# Mutating a helical minibinder against an ApeI dehydratase-like protein

The starting design was an 81-residue minibinder of four helices, modelled against an ApeI dehydratase-like domain-containing protein from Francisellaceae.

Target sequence: MIKHYPEIISVEKYSAKEVTLKFMVLPEYEGFQGHFVEQPIFPGVGQIDLVIKSSCEQFQLDPYQFCDIPQIKFMKIILPNDCLALNLIQENNAISFKFYIKEQIVSQGKIKYV

Starting binder sequence: MTREERRAWYREKVLLLFRLMRGKGERDPEKITAFFAKLFGDVEDPEKGLEEFLKSPEFQEIKEEALEEFLEEEKRRKAAQ

Backbone model:
């Protein structure tokens, strides 16, 4: 069955402004249903969607508030069955995010909201 | 995933990207296309099939539909201010 978002394994809050969520990125995740790739890859737009969803749930934000990505960098691909950690830091009307696999950063950026 | 479900997924993601472009103020179609290609593409190896789809008439139609929906959202948001 196709899943709209990766499955949450855990949530660890470090403060009111910082949290790490862990996900199991199962093959059933909707973003892996890419029809144009031999190797399914968790696409950047899916990663951004997950950051926004997680930020809204953790920091009580509305998805429509997000209006700019001043920084985004994808360093390594994310594959089915990866265990993915997402660190979110809320500051100055922005979310700074970092994705990790086995403590190695695989993507990072900043998304602004109003 | 059916063809229709895939098309809807792409439209939903394009709508998301239009919302995220509000702060950039960008109006140049080529820069907008490059932004979309970056976020739909792969960090190391953009698939030739994906790149061709992103330039296709089908994807252009999806972008136009998402843009229309985005503009309607903005109209409603401004009316509520």
């Amino acid at each position: 069955m196709i899943k709209h978002y990766p499955e949450i394994i855990s949530v660890e809050k470090y403060s009111a402004k910082e949290v790490t969520l862990k996900f199991m990125v199962l093959p059933e995740y909707e973003g892996f249903q890419g029809h144009f790739v031999e190797q399914p890859i968790f696409p950047g737009v899916g990663q951004i969607d997950l950051v926004i969803k997680s930020s809204c749930e953790q920091f009580q934000l509305d998805p429509y508030q997000f209006c700019d990505i001043p920084q985004i960098k994808f360093m390594k691909i994310i594959l089915p069955n990866d265990c993915l950690a997402l660190n979110l830091i809320q500051e100055n009307n922005a979310i700074s995010f970092k994705f990790y696999i086995k403590e190695q950063i695989v993507s990072q950026g900043k998304i602004k909201y109003v | 995933m059916t063809r229709e479900e895939r098309r809807a997924w792409y439209r939903e993601k394009v709508l998301l990207l239009f919302r995220l472009m509000r702060g950039k103020g960008e109006r140049d179609p080529e820069k907008i296309t490059a932004f979309f290609a970056k976020l739909f593409g792969d960090v190391e190896d953009p698939e030739k099939g994906l790149e061709e789809f992103l330039k296709s008439p089908e994807f252009q139609e999806i972008k136009e539909e998402a843009l229309e929906e985005f503009l309607e959202e903005e109209k409603r948001r401004k009316a509520a201010q």

Binder helix 1 ran across the target from E30, past V45 and D49, to the loop containing F66, C67 and D68. The end of helix 2 lay against target G44, V45 and F74, while helices 3 and 4 reached target F36 and Y64, respectively.

All structures and binding outcomes here were computed, not measured. Each variant was made from, and compared with, the current lead, meaning the best design up to that point.

## D42G

In the D42G variant, the predicted association with the target was far stronger than in the starting design. Binder loop residue D42 had only grazed target I41 and I77, and glycine instead lay lightly against target F42, P43, G44 and F74. Removing a charge and freeing the backbone may have let the loop settle beside this largely nonpolar surface. The variant became the current lead.

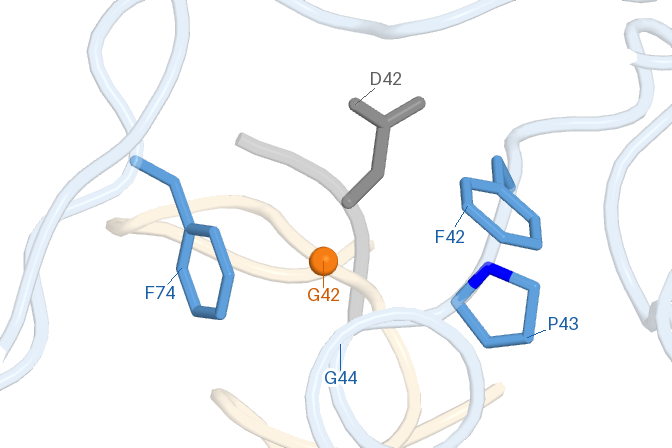
D42G near target F42, P43, G44 and F74, with the old binder overlaid on the new pose (old side chain gray, new residue orange, target blue). Each close-up shows one of several predicted models, with close polar atoms joined by dashes; the discussion ignores those that don't recur across predictions.

## K13Y and R77Y

Predicted affinity went up with K13Y and R77Y. In binder helix 1, K13 had touched target V45 and formed a salt bridge with D49. Tyrosine packed against both and hydrogen-bonded to D49, suiting a spot where nonpolar and acidic residues meet. In helix 4, R77 had made no lasting contact, whereas Y77 rested against target Y64. Either mutation could have supplied the gain, and both were carried forward with D42G in the current lead.

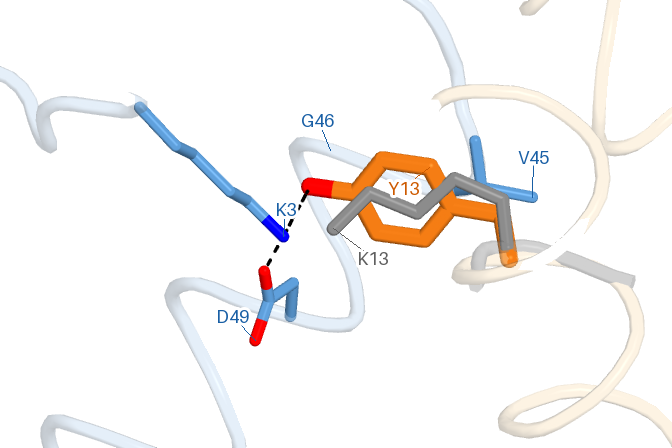
K13Y beside target V45, G46 and D49.

## E44D and G49E

For E44D with G49E, the computed verdict was a large loss. Binder loop residue E44 had touched target K73 and hydrogen-bonded to the backbone of F74. The binder now adopted a different pose, in which D44 held no stable contact. Position 49, in helix 3, made none before or after, so any harm from it was probably indirect. Neither mutation was kept.

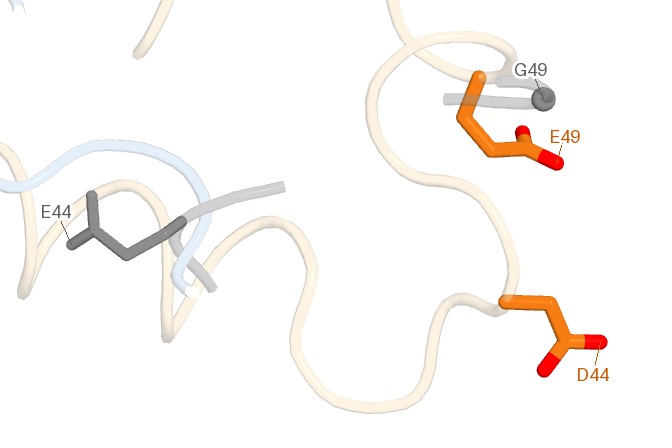
E44D and G49E, with the old binder overlaid on the new pose and no target residue near enough to draw.

## G23D

The G23D variant's affinity was estimated to be far below that of the current lead. G23, in the loop after binder helix 1, had shared a backbone hydrogen bond with target C67, but the variant could not be placed reliably. Aspartate may have strained a turn suited to glycine, or been repelled by target D68. Glycine was retained.

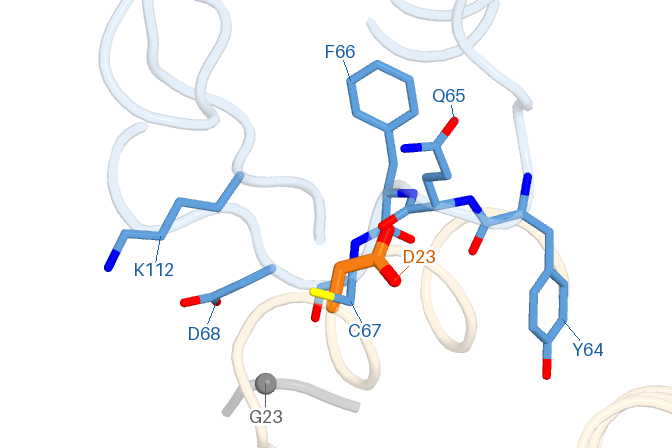
G23D overlaid on the earlier pose, near target F66, C67 and D68.

## R22K and E44D

With R22K and E44D, the binder was predicted to hold the target less tightly. R22, at the end of helix 1, had hydrogen-bonded to target Y64 and to the backbones of Y64 and F66. Lysine, lacking arginine's broad array of donors, contacted only C67. Binder D44 still bonded to the target F74 backbone, making R22K the likelier cause. Both were discarded.

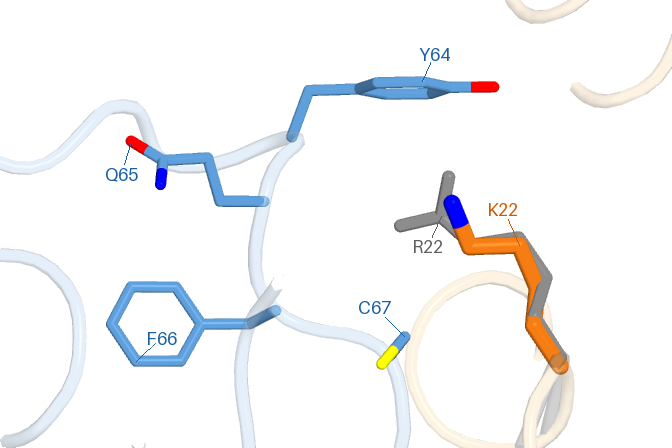
R22K beside target Y64, F66 and C67.

## Y13F and L39T

In the Y13F and L39T variant, modelled binding was much weaker than in the current lead. Binder F13 still packed against target V45 and D49 but had no hydroxyl to bond with D49. At the end of helix 2, T39 preserved leucine's backbone bonds to target G44 and V45, but lost I72 and brought a polar group near I48 and F74. Either change might have been costly, and neither was kept.

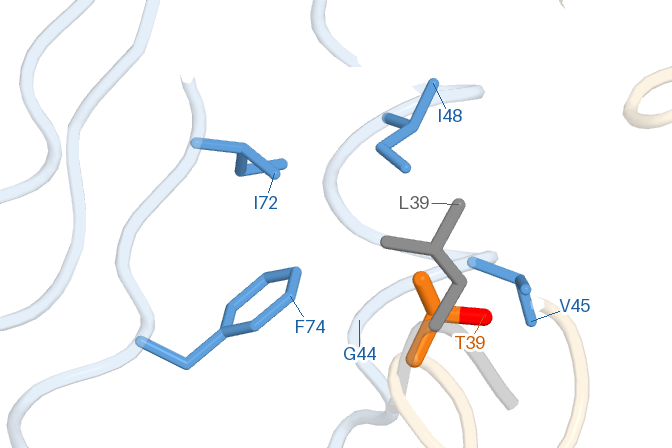
L39T among target G44, V45, I48, I72 and F74.

## R22K and G49E

Predicted affinity fell sharply for R22K with G49E. No trustworthy pose emerged, so the new contacts could not be read. Losing the hydrogen bonds of binder R22 may have contributed, as may replacing G49, which had no steady contact with the target. The current lead stood.

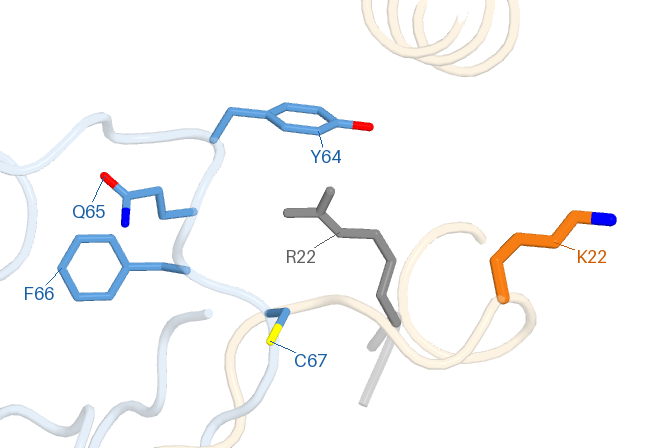
R22K overlaid on the earlier pose, near target Y64, F66 and C67.

## F53Y

The computed verdict on F53Y was neutral. In the current lead, F53 of binder helix 3 had no persistent target contact, while tyrosine reached target F36. Binder R22 and E74 meanwhile lost contacts with target Y64, perhaps offsetting the new aromatic packing. The mutation was not adopted.

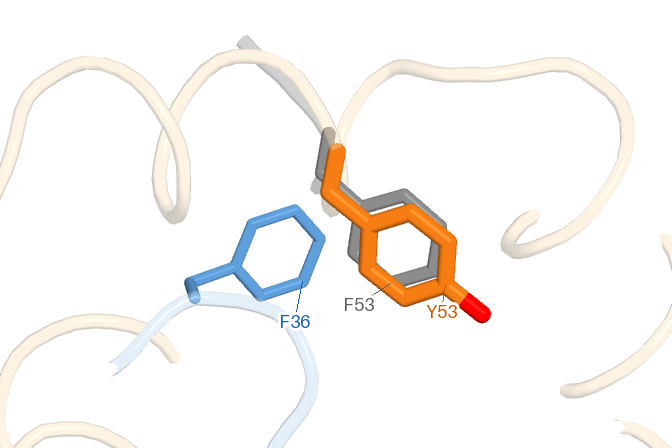
F53Y beside target F36.

## L20A and G49E

Affinity with L20A and G49E was estimated to be much lower than that of the current lead. L20, in binder helix 1, had packed against target F66 and shared a backbone bond with D68. In an altered pose, the smaller alanine touched I48 instead, and binder E49 made no stable contact. Lost nonpolar bulk was a plausible cause, but G49E had now accompanied three large losses. Both were dropped.

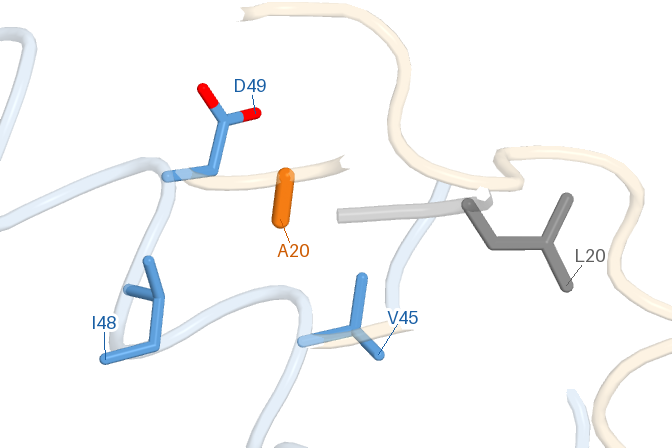
L20A near target V45, I48 and D49, with the old binder overlaid on the new pose.

## G25L and E44D

The G25L and E44D variant was expected to bind about as tightly as the current lead. Binder loop position 25 stayed out of regular contact with either residue. D44 lost target K73 but kept the bond to the F74 backbone. Aspartate thus seemed tolerable here, pointing to G49E and R22K in the earlier E44D pairs. The current lead was unchanged.

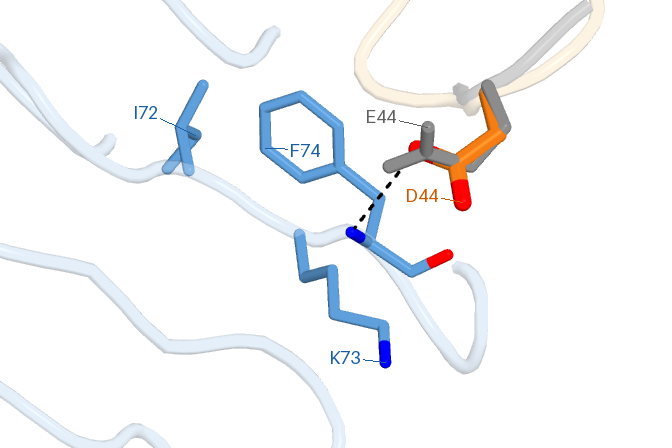
E44D beside target I72, K73 and F74.

## W9Y and L50K

In the W9Y and L50K variant, the predicted interaction was far weaker. W9, in binder helix 1, had spanned target E30, P43 and V45, whereas the smaller tyrosine touched E30 and G31. In helix 3, K50 still met target F36, but put a charge where leucine had offered a nonpolar partner. Both changes could have weakened hydrophobic packing, and neither was kept.

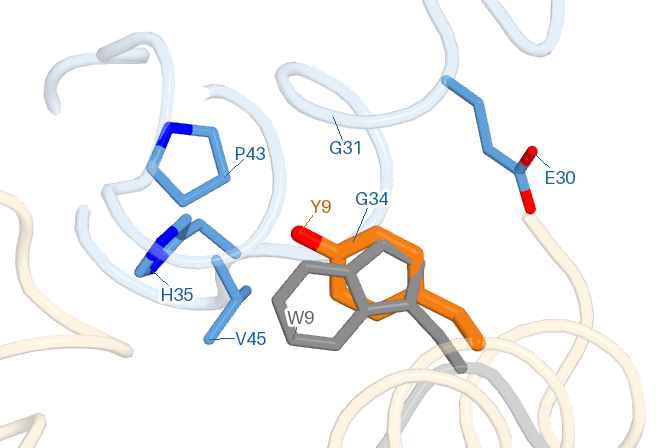
W9Y near target E30, G31, P43 and V45.

## E5T and L17I

Predicted affinity went down with E5T and L17I, both in binder helix 1. Position 5 had no steady contact in either form, and isoleucine touched target V45 as leucine had. However, binder W9 lost target P43 and V45. Threonine and isoleucine branch close to the backbone and might have disturbed the helix, although the contacts did not establish this. The pair was set aside.

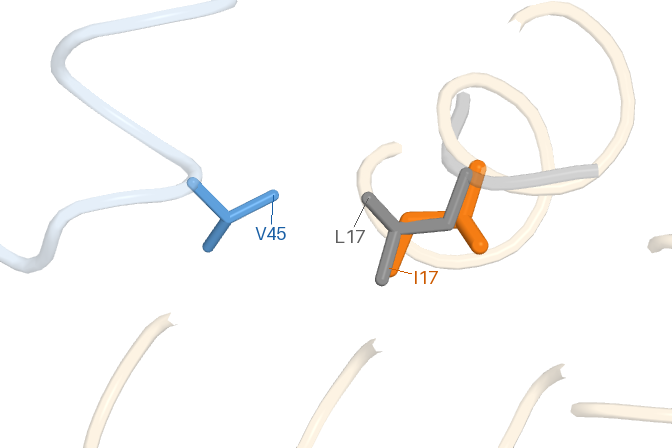
L17I beside target V45.

## R6G and K24F

For R6G with K24F, the computed verdict was little change. Binder position 6, in helix 1, only brushed the target with either residue. Binder loop residue K24 had formed a salt bridge with target D68 and a hydrogen bond to the I69 backbone, while phenylalanine merely skimmed D68. Those polar bonds appeared dispensable, unless new packing by binder Y10 on target F36 compensated. Neither mutation was adopted.

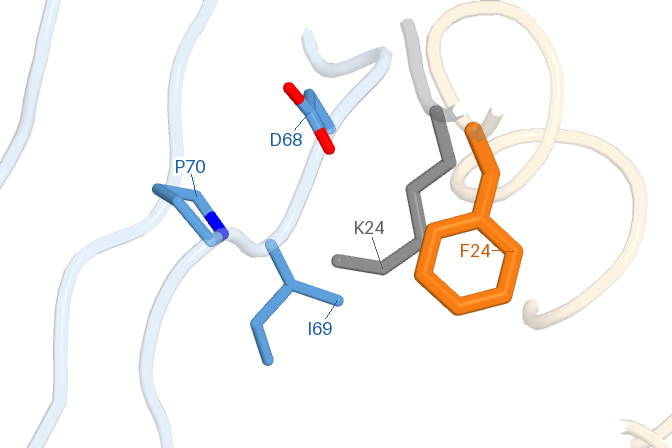
K24F near target D68, I69 and P70.

## L39A

The L39A variant's affinity was estimated to be close to that of the current lead. Alanine gave up binder L39's packing against target I48, I72 and F74 but preserved the backbone bonds to G44 and V45. The backbone therefore seemed to matter more than side-chain bulk, suggesting that the Y13F and L39T loss arose from the missing hydroxyl or something particular to threonine. Leucine stayed.

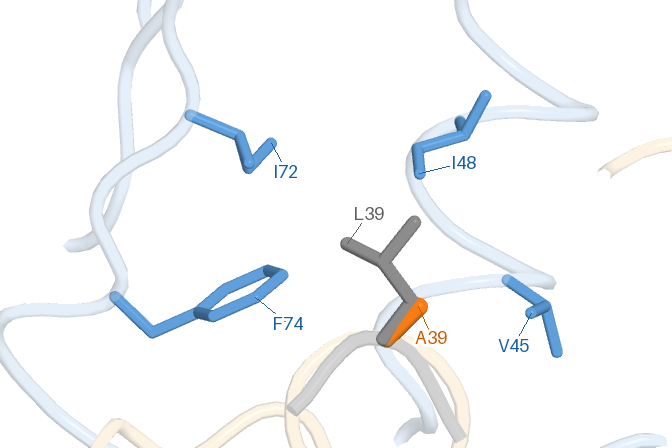
L39A among target V45, I48, I72 and F74.

## Y10R and E44F

With Y10R and E44F, the binder was predicted to bind less tightly. In helix 1, Y10 had scarcely reached target H35, whereas arginine bonded to the G34 and H35 backbones and packed against F36. Binder F44, unable to hydrogen-bond through its side chain, left target K73 and F74 for V37 and I41. Binder W9 also lost target P43 and V45. The new contacts apparently did not repay these losses, and the pair was discarded.

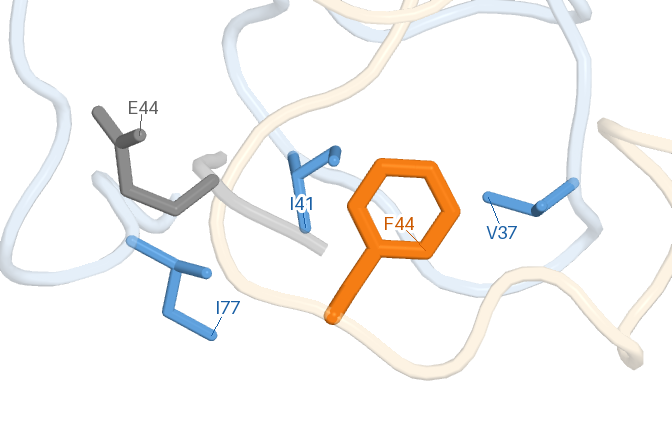
E44F near target V37, I41 and I77, with the old binder overlaid on the new pose.

## Y13F and L20F

In the Y13F and L20F variant, predicted binding was far weaker than in the current lead, and no dependable pose was found. Binder position 13 again lacked the hydroxyl that had bonded to target D49, and a ring at position 20 may have crowded the site where leucine met target F66. The two effects could not be separated, and neither mutation was kept.

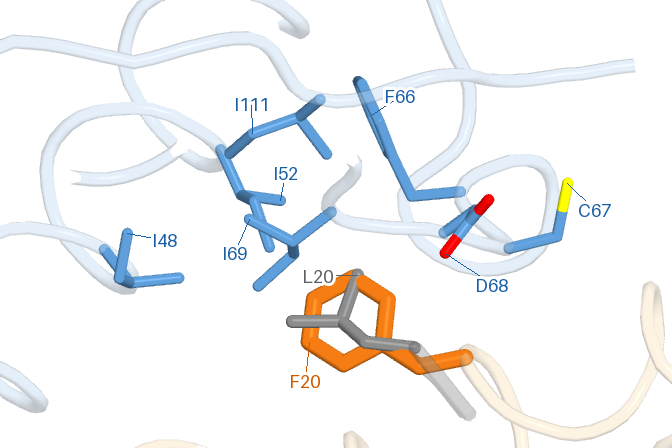
L20F among target I48, I52, F66 and I69.

## W9Y and K24V

Predicted affinity declined for W9Y with K24V. Binder Y9 bonded to the target G31 backbone but lost tryptophan's packing on E30, P43 and V45. Binder V24 gave up lysine's bonds to target D68 and I69. Because the variant containing K24F had shed those bonds without evident cost, W9Y was the more probable cause. The current lead remained.

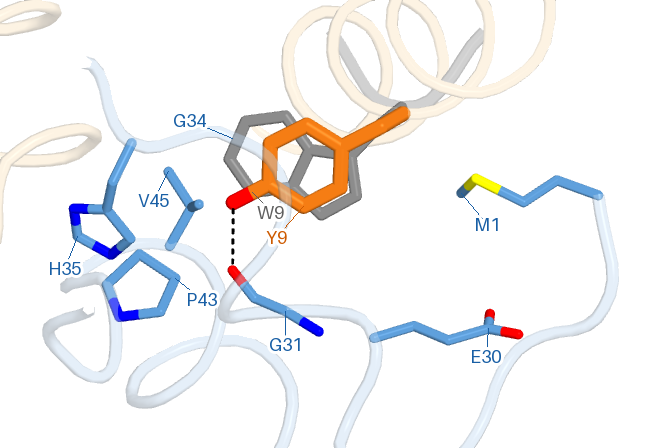
W9Y near target E30, G31, G34, P43 and V45.

## The final design and the target's preferences

The best design overall carried D42G, K13Y and R77Y. It had a confidently modelled interface and was predicted to bind far better than the starting design.

Final binder sequence: MTREERRAWYREYVLLLFRLMRGKGERDPEKITAFFAKLFGGVEDPEKGLEEFLKSPEFQEIKEEALEEFLEEEKRYKAAQ

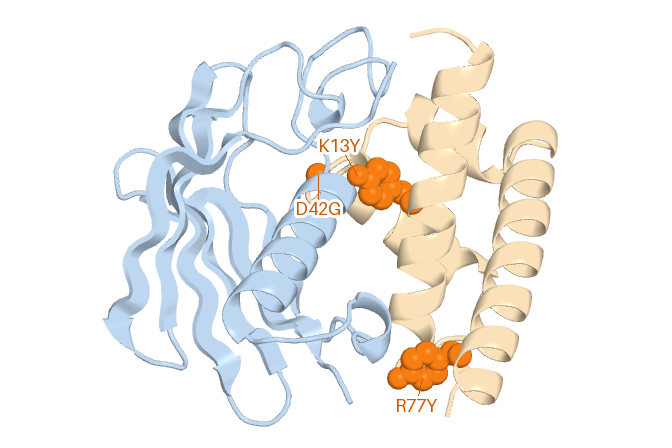
The final complex, with the target pale blue, the binder pale orange and the side chains that differ from the start as orange spheres.

The predictions favored glycine at binder positions 42 and 23, the two clear effects isolated by single mutations. Aspartate fared much worse at both. Evidence from paired mutations, and therefore less certain, favored tryptophan at 9 over target P43 and V45, tyrosine at 13 against V45 and D49, and leucine at 20 against F66. It also favored arginine at 22 for bonding to the target's Y64 and F66 backbones, an acidic residue at 44 near F74, and possibly tyrosine at 77 against Y64.

Binder position 39 retained its backbone bonds even as alanine, and positions 6, 24, 25 and 53 appeared to tolerate some change. Beyond aspartate at 23 and 42, the predictions argued most consistently against G49E, Y13F, W9Y and R22K, each of which appeared repeatedly in weaker variants, though never alone.